Reshaping a helical minibinder against a DUF1499 protein

The target is a DUF1499 domain-containing protein from Pseudomonadota. Its site brings together a hydrophobic helix near the N-terminus and two loops, one of them rich in aromatic side chains.

Target sequence: MAKQNPIRALVGLMLAAALTATASENGTKPQSSRETNQEALSCLLPSNCVNSFNSYGLEALAFEGDSEQAMALLRATLATFPEATIVSSAPLYLEVIFTTAIGFKDQIEFRIDEPSKRIDFRSRSKFGLYDFNKNRSRMQDFSASFKTVAVDAQKAAKN

Starting binder, 86 residues: SQEEDGVKAFELVKELYEAAGGNDKETLDELKKVLKKTKKLLKKKKKLEEEGADEDEIKKVQKKIDEGFMKMDALVFKLAVMLALQ

Folding the sequences together gives this model.
Amino acid sequence: MAKQNPIRALVGLMLAAALTATASENGTKPQSSRETNQEALSCLLPSNCVNSFNSYGLEALAFEGDSEQAMALLRATLATFPEATIVSSAPLYLEVIFTTAIGFKDQIEFRIDEPSKRIDFRSRSKFGLYDFNKNRSRMQDFSASFKTVAVDAQKAAKN
Amino acid sequence: SQEEDGVKAFELVKELYEAAGGNDKETLDELKKVLKKTKKLLKKKKKLEEEGADEDEIKKVQKKIDEGFMKMDALVFKLAVMLALQ
């Protein structure tokens, strides 16, 4: 764990604007036993962050099939968004950066929960305390595209 | 509403700056002014929407609200830098 410069830590606290909780470093399997998806995908501020648990009417992405099929749908959906770049991946996890037209970067994390047949997410701005509804709007658009991709995949499998 | 959550976030940062003993009173006063103006603009937008006002008029108020939030982000960044250098 890297030590932070005290000045950078203070600036980070001012920008966060909310109480911080000490987070435990994870590194042992299974990772889900240390953190629920709701904890892992929490928003510090609702003004620049949304998730699938309690943000402005957003819902998790529902899927059928196994986690590999859910990941494939997720990747196919991301391919329809030219502003998206996958920056980290694991079997049940994606980290994605969306770059806005004016160059701001928003981070999206996806976590697949196969037992519940849901993909949970968090979309948050990397800069600014207010996101101009952009994270919510993006996840609404993404959810609509995900449903279309899923339907199209079912049609292709029947043919 | 998400705009109301935005106002709350800037109010919290204002309070945190004061509690931390921040001494850039000019920037803090400007943040307070923009915050007050943006809150008034949010009330104006709500009234215009309830009255069925022209969409162009609502868009003009919305642009001022958005400019207020952008200004507040810049002011908060400056306050954070000034506190670190204090």
């Amino acid at each position: 764990m890297a030590k932070q410069n005290p000045i950078r830590a203070l600036v980070g606290l001012m920008l966060a604007a909310a109480l911080t909780a000490t987070a435990s470093e994870n590194g042992t399997k299974p990772q889900s036993s240390r953190e629920t998806n709701q904890e892992a995908l929490s928003c510090l501020l609702p003004s620049n962050c949304v998730n699938s648990f309690n943000s402005y009417g957003l819902e998790a992405l529902a899927f059928e099939g196994d986690s590999e099929q859910a990941m494939a749908l997720l990747r196919a959906t991301l391919a329809t968004f030219p502003e998206a770049t996958i920056v980290s991946s694991a079997p049940l996890y994606l980290e994605v950066i969306f770059t806005t037209a004016i160059g701001f970067k928003d981070q999206i994390e996806f976590r697949i929960d196969e037992p519940s047949k849901r993909i949970d997410f968090r979309s948050r701005s990397k800069f600014g305390l207010y996101d101009f509804n952009k994270n919510r709007s993006r996840m609404q658009d993404f959810s609509a595209s995900f449903k279309t991709v899923a339907v199209d995949a079912q049609k292709a499998a029947k043919n | 509403s998400q705009e109301e959550d935005g106002v709350k976030a800037f109010e919290l940062v204002k309070e945190l700056y004061e509690a931390a003993g921040g001494n850039d009173k000019e920037t803090l006063d400007e943040l307070k002014k923009v915050l007050k103006k943006t809150k008034k603009l949010l009330k104006k937008k709500k009234k215009l929407e309830e009255e069925g006002a022209d969409e162009d008029e609502i868009k003009k108020v919305q642009k001022k609200i958005d400019e207020g939030f952008m200004k507040m982000d810049a002011l908060v960044f400056k306050l954070a830098v000034m506190l670190a250098l204090q």

The binder faces the site with helices 1 and 3. All structures and binding effects here are computed, and none is a laboratory measurement. Each variant is made from the best design so far, the template, and compared with it.

1. G6R and F10L both fall in binder helix 1, where Gly6 grazes target Ser47 and Tyr130, and Phe10 packs against target Leu129. The sequence containing them is predicted to bind far more loosely, and the template stays. No reliable pose emerges. Arginine may be too large for the space over the glycine, or leucine may cover Leu129 poorly.

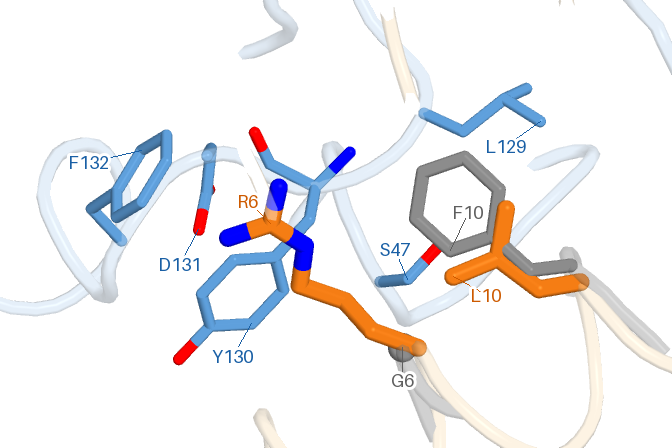
G6R and F10L laid onto the template's pose near target Ser47, Leu129 and Tyr130, with old side chains gray, new ones orange and target residues blue. The close-ups each come from a single predicted structure, whose polar contacts are dashed; the text counts only contacts that most of the models share.

2. D5A removes a helix 1 aspartate that lies against target Pro46 and Ser47 and hydrogen-bonds to Tyr56; A84R changes a helix 3 residue with no steady contact. This variant is predicted to bind less tightly than the template and is dropped. Ala5 keeps the packing without the hydrogen bond, and Arg84 finds no partner. Losing the carboxylate may be the cost, though the arginine could contribute.

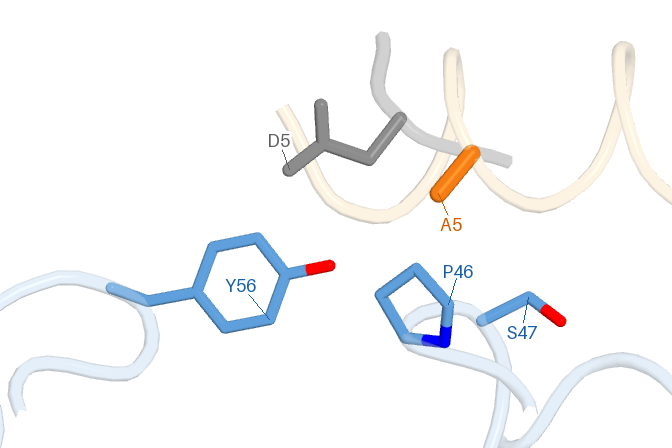
D5A beside target Pro46, Ser47 and Tyr56.

3. E3D and V13A shorten two helix 1 side chains, which rest on target Tyr130 and Leu129 respectively. With both in place, the target is modelled as engaged about as well as by the template, which is kept. Asp3 hydrogen-bonds to Tyr130, Ala13 only brushes target Leu15 and Leu129, and binder Ala80 now meets Leu15. The effects may be small, or they may cancel.

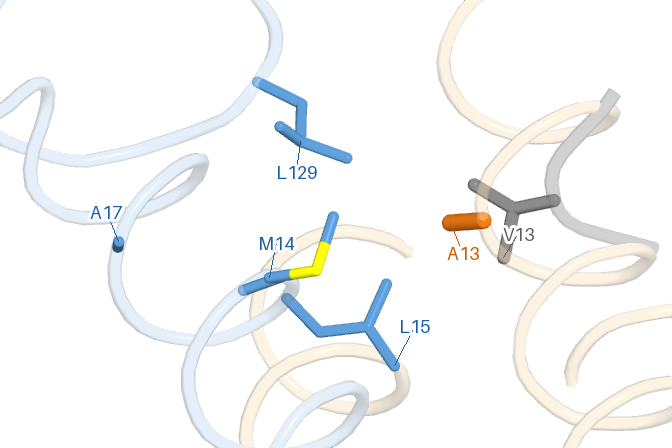
V13A among target Met14, Leu15, Ala17 and Leu129.

4. V13A now comes alone, trimming the valine that sits against target Leu129. After this change the binder shows a predicted gain in affinity, and it becomes the template. Ala13 scarcely reaches Leu129, but binder Phe77 picks up target Phe127. The smaller residue perhaps lets helix 3 settle against the aromatic loop. By comparison, E3D seems to have offset this gain in variant 3.

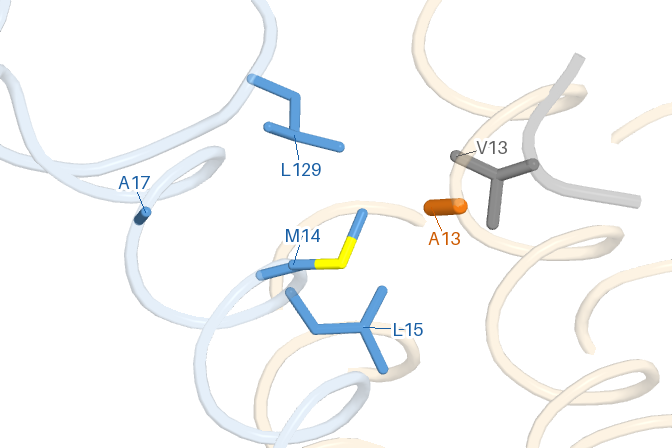
V13A with target Met14, Leu15, Ala17 and Leu129.

5. G6A adds a methyl group where the binder skims target Ser47 and Tyr130. D73Y replaces a helix 3 aspartate that lies on target Gly128 and hydrogen-bonds to the Leu129 backbone. All told, the variant is expected to bind far more weakly and is discarded. It has no dependable pose. Tyrosine probably cannot reproduce the short reach to the backbone, and even a methyl may crowd position 6.

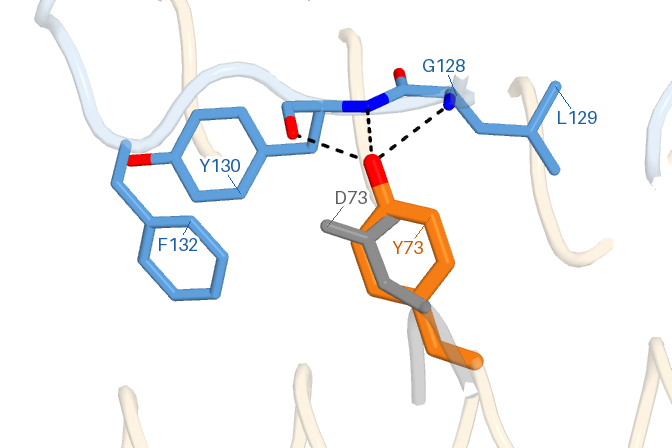
D73Y near target Gly128, Leu129, Tyr130 and Phe132.

6. F10L takes the binder's ring off target Leu129, and Y17N changes a helix 1 tyrosine with no steady contact. The sequence containing this pair is predicted to bind much more loosely, so the template stands. The model cannot place it with confidence. Both variants with Leu10 fare this way, suggesting that the broad phenyl ring matters, though neither isolates it.

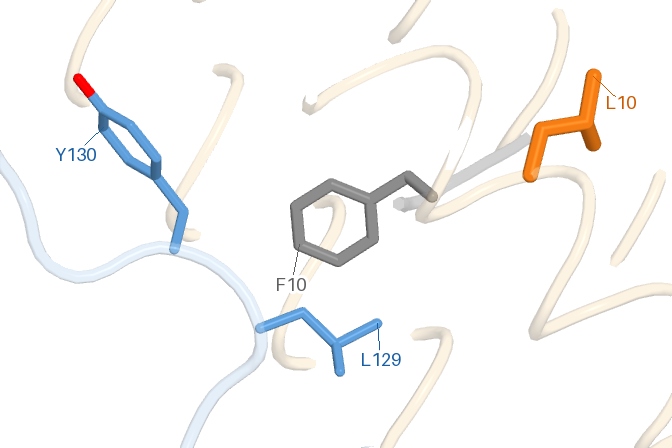
F10L laid onto the template's pose by target Leu129 and Tyr130.

7. E3I replaces a glutamate that only grazes target Tyr130 in this template, and Q86W changes the binder's last residue, which has no steady contact. This variant is computed to bind far less tightly and is set aside. Ile3 packs against Tyr130 and Trp86 stays free, but the pose shifts. Binder Ala20 and Gly21 reach target Arg8, while Gln2 and Asp5 lose target Tyr56 and Val76 loses Leu129. The new contacts apparently do not compensate for the displacement.

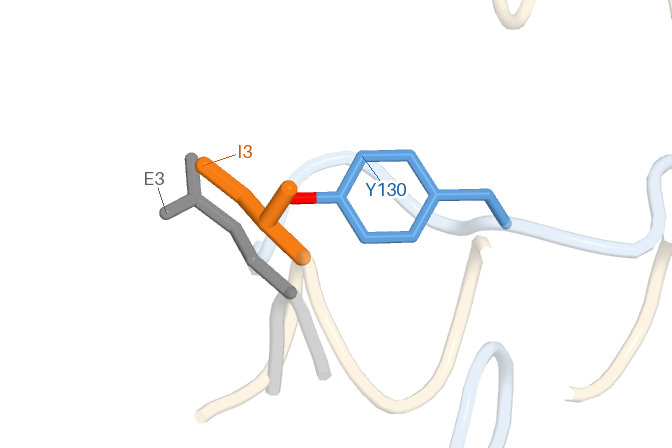
E3I beside target Tyr130.

8. D66F changes a helix 3 aspartate lying against target Phe132. With it in place, the predicted engagement is worse, and the template is unchanged. Phe66 still touches Phe132, so the contacts do not explain the loss. This may be a partly exposed position better suited to a polar side chain.

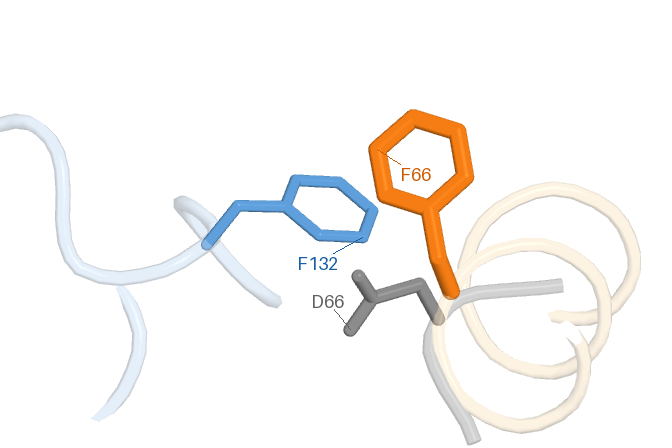
D66F beside target Phe132.

9. Q2H alters a helix 1 glutamine that touches target Tyr56, Asn133 and Arg136 and hydrogen-bonds to Asn133; K63A removes a helix 3 lysine with no steady contact. After these changes the binder gains predicted affinity, and both enter the template. His2 hydrogen-bonds to the backbone of target Pro46 and Ser47, and to Tyr56 and Asp131, while nestling against Tyr130 and Asn133. Ala63 stays clear. An imidazole can both donate and accept hydrogen bonds, so bridging the two loops is the likely benefit, although K63A is not tested separately.

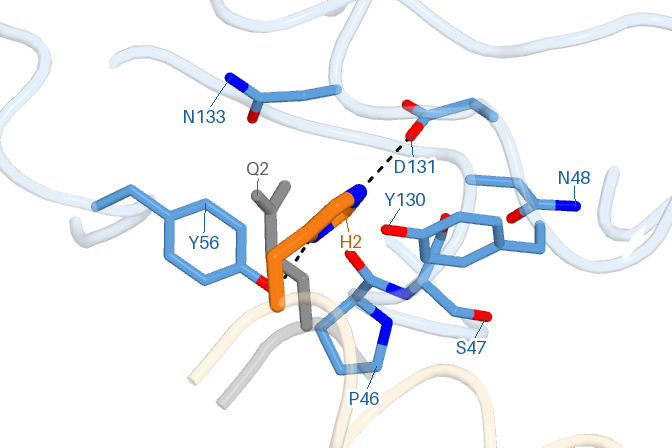
Q2H among target Pro46, Ser47, Tyr56, Tyr130, Asp131 and Asn133.

10. Y17F removes the hydroxyl from a binder tyrosine now resting on target Leu15, and D66E lengthens the acid beside target Phe132. All told, the variant is predicted to bind much as the template does, and is not adopted. Both contacts persist, plausibly because the ring at 17 and the charge at 66 are preserved.

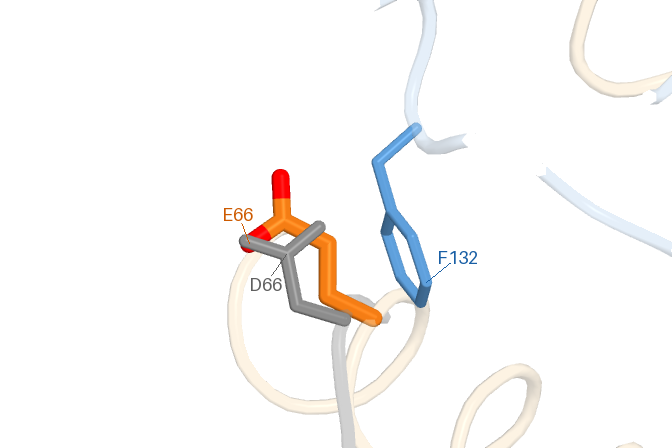
D66E beside target Phe132.

11. A9N and F77N put amides where binder Ala9 meets target Leu45 and Phe77 meets target Phe127. The sequence containing them is expected to bind far more loosely and goes no further. No trustworthy pose is found. Both changes press polar groups against hydrophobic partners, and Asn9 also adds bulk; either could be responsible.

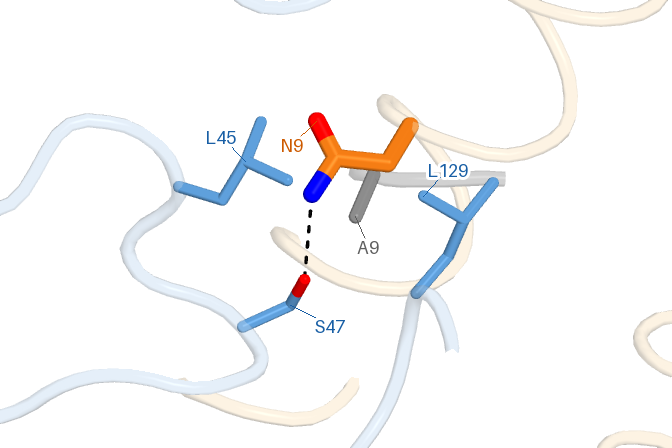
A9N near target Leu45, Ser47 and Leu129.

12. H2W replaces the histidine bridging the two target loops, and E3I the glutamate now packed against target Tyr130. This variant is predicted to bind much less tightly, leaving the template in place. Its pose is unresolved. An indole is probably too large to reproduce the histidine's hydrogen bonds, but Ile3 is also suspect after variant 7.

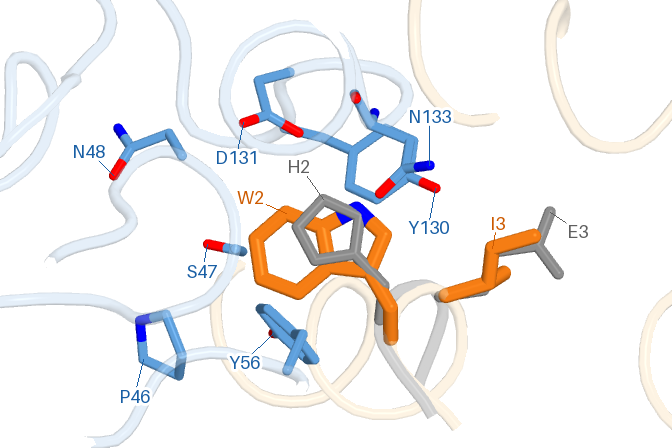
H2W and E3I laid onto the template's pose near target Ser47, Tyr56, Tyr130, Asp131 and Asn133.

13. D5S and D73G remove two binder carboxylates, one hydrogen-bonded to target Tyr56 and the other to the target Leu129 backbone. With these in place, the modelled engagement is far worse, and neither is kept. Ser5 still lies on Pro46 and Ser47, while Gly73 merely brushes target Phe132. Both hydrogen bonds are gone, binder His2 loses Tyr56, and Val76 loses target Leu19. The grip on both loops seems to weaken, and glycine may also destabilize helix 3.

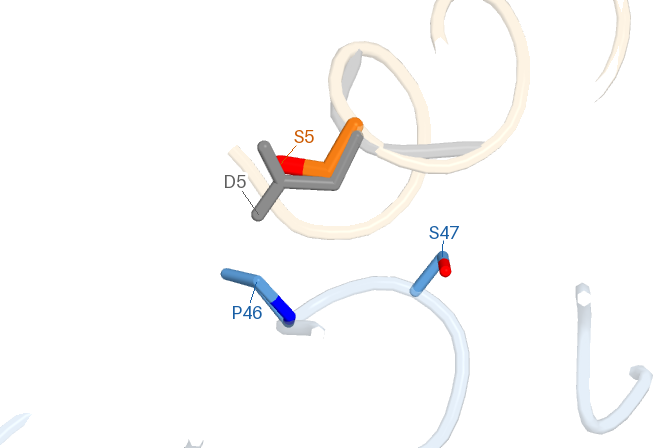
D5S beside target Pro46 and Ser47, with the old binder laid onto the new pose.

14. F69R and L83R change two helix 3 residues: Phe69 lies against target Tyr130 and Phe132, and Leu83 against target Val11 and Gly12. After them the binder shows a large predicted loss in affinity, and the template holds. No convincing pose remains. Burying charge against either largely nonpolar patch is likely to be costly.

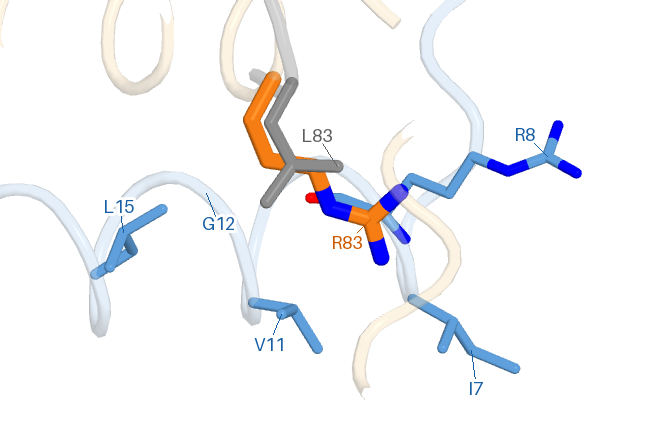
L83R laid onto the template's pose near target Arg8, Val11, Gly12 and Leu15.

15. V76L enlarges the helix 3 residue touching target Leu19 and Leu129, and A80L the one touching target Leu15. All told, the variant is computed to bind more weakly and is not retained. Leu76 keeps only Leu129, and Leu80 moves to target Ala16. Binder Phe10, Leu83 and Gln86 lose target Tyr130, Val11 and Arg8 respectively, as though the added bulk wedges the surfaces apart.

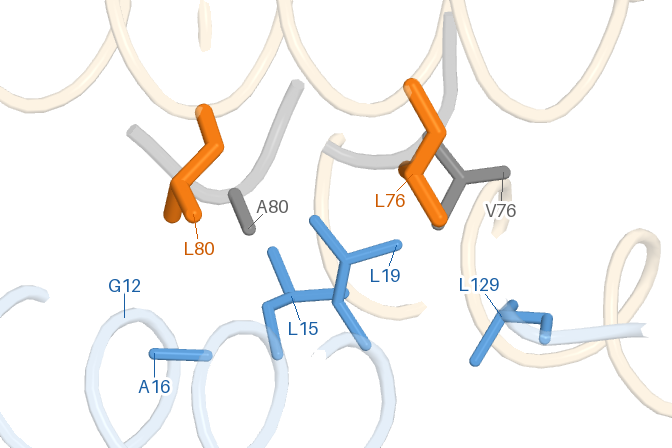
V76L and A80L near target Leu15, Ala16, Leu19 and Leu129.

16. A9L enlarges the helix 1 alanine that contacts target Leu45. The sequence containing it is predicted to bind far more loosely and is discarded. It yields no reliable pose. Since this lone change keeps the position hydrophobic, size is the probable problem, which would also fit Asn9 in variant 11.

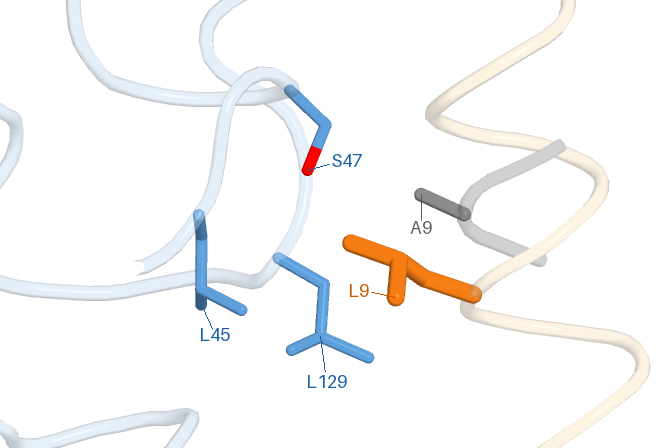
A9L near target Leu45, Ser47 and Leu129.

17. F69L changes the binder ring against target Tyr130 and Phe132, and D73N neutralizes the aspartate that lies on target Gly128 and bonds to the Leu129 backbone. This variant is predicted to bind more tightly and becomes the template. Leu69 keeps both aromatic partners, Asn73 hydrogen-bonds to the backbone of both Leu129 and Tyr130, and binder Leu16 gains target Val11. An amide can donate as well as accept, which may suit this loop, though Leu69 could share the credit. Binder His2 and Asp5 lose their bonds to target Tyr56, so these appear dispensable here.

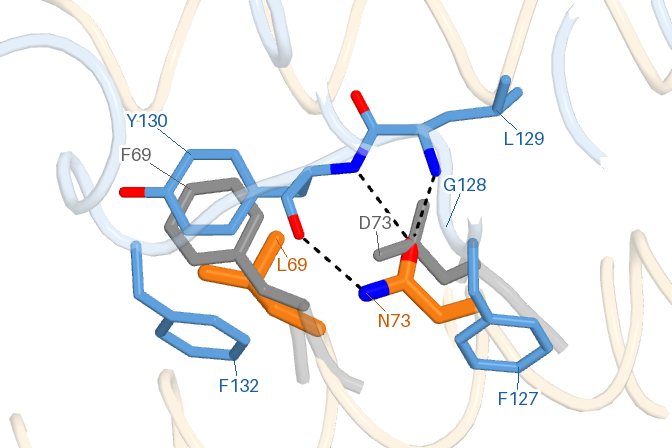
F69L and D73N along target Gly128, Leu129, Tyr130 and Phe132.

18. L12F enlarges a helix 1 leucine that grazes target Leu45, and V76M lengthens the binder valine on target Leu129. With both in place, the predicted engagement is worse, and the template stays. Phe12 has no steady contact, Met76 reaches target Leu15 as well as Leu129, and binder Ala9 loses Leu129. The bonds to target Tyr56 return without rescuing the variant. As in variant 15, extra bulk at 76 may disturb the packing, though neither isolates it.

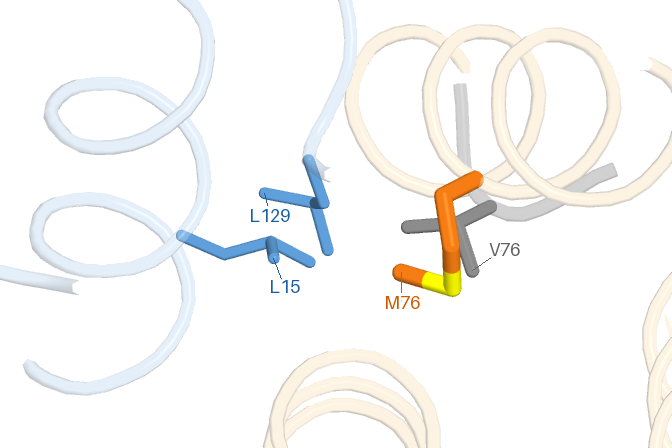
V76M near target Leu15 and Leu129.

The best design overall is variant 17, carrying Q2H, V13A, K63A, F69L and D73N. It is predicted to bind far better than the starting binder, with a confidently modelled interface.

Final sequence: SHEEDGVKAFELAKELYEAAGGNDKETLDELKKVLKKTKKLLKKKKKLEEEGADEDEIKKVQAKIDEGLMKMNALVFKLAVMLALQ

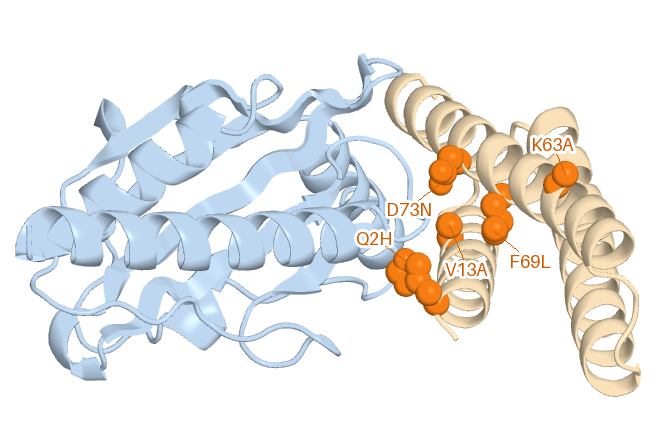
The final complex, with the target pale blue, the binder pale orange and side chains that differ from the start shown as orange spheres.

The predictions favor a close fit around the target loop from Phe127 to Asn133. On the binder, they favor histidine at 2, linking target Ser47 and Asp131, and asparagine at 73, bonding to the loop backbone. Hydrophobic residues surround these: Phe10 and Val76 on target Leu129, Leu69 and Met70 on Phe132, and Phe77 on Phe127 and Leu19. Binder Leu16, Ala80 and Leu83 cover the target's N-terminal helix, while acidic residues at 3, 5 and 66 suit the edges.

Small residues are favored at binder positions 9 and 13, where single changes make the case, and more tentatively at 6 and 80. The predictions argue against an aromatic at 66 and, from paired changes only, against bulk at 2 or 76, isoleucine at 3, leucine at 10, tyrosine or glycine at 73, and polar or charged groups at 69, 77 and 83.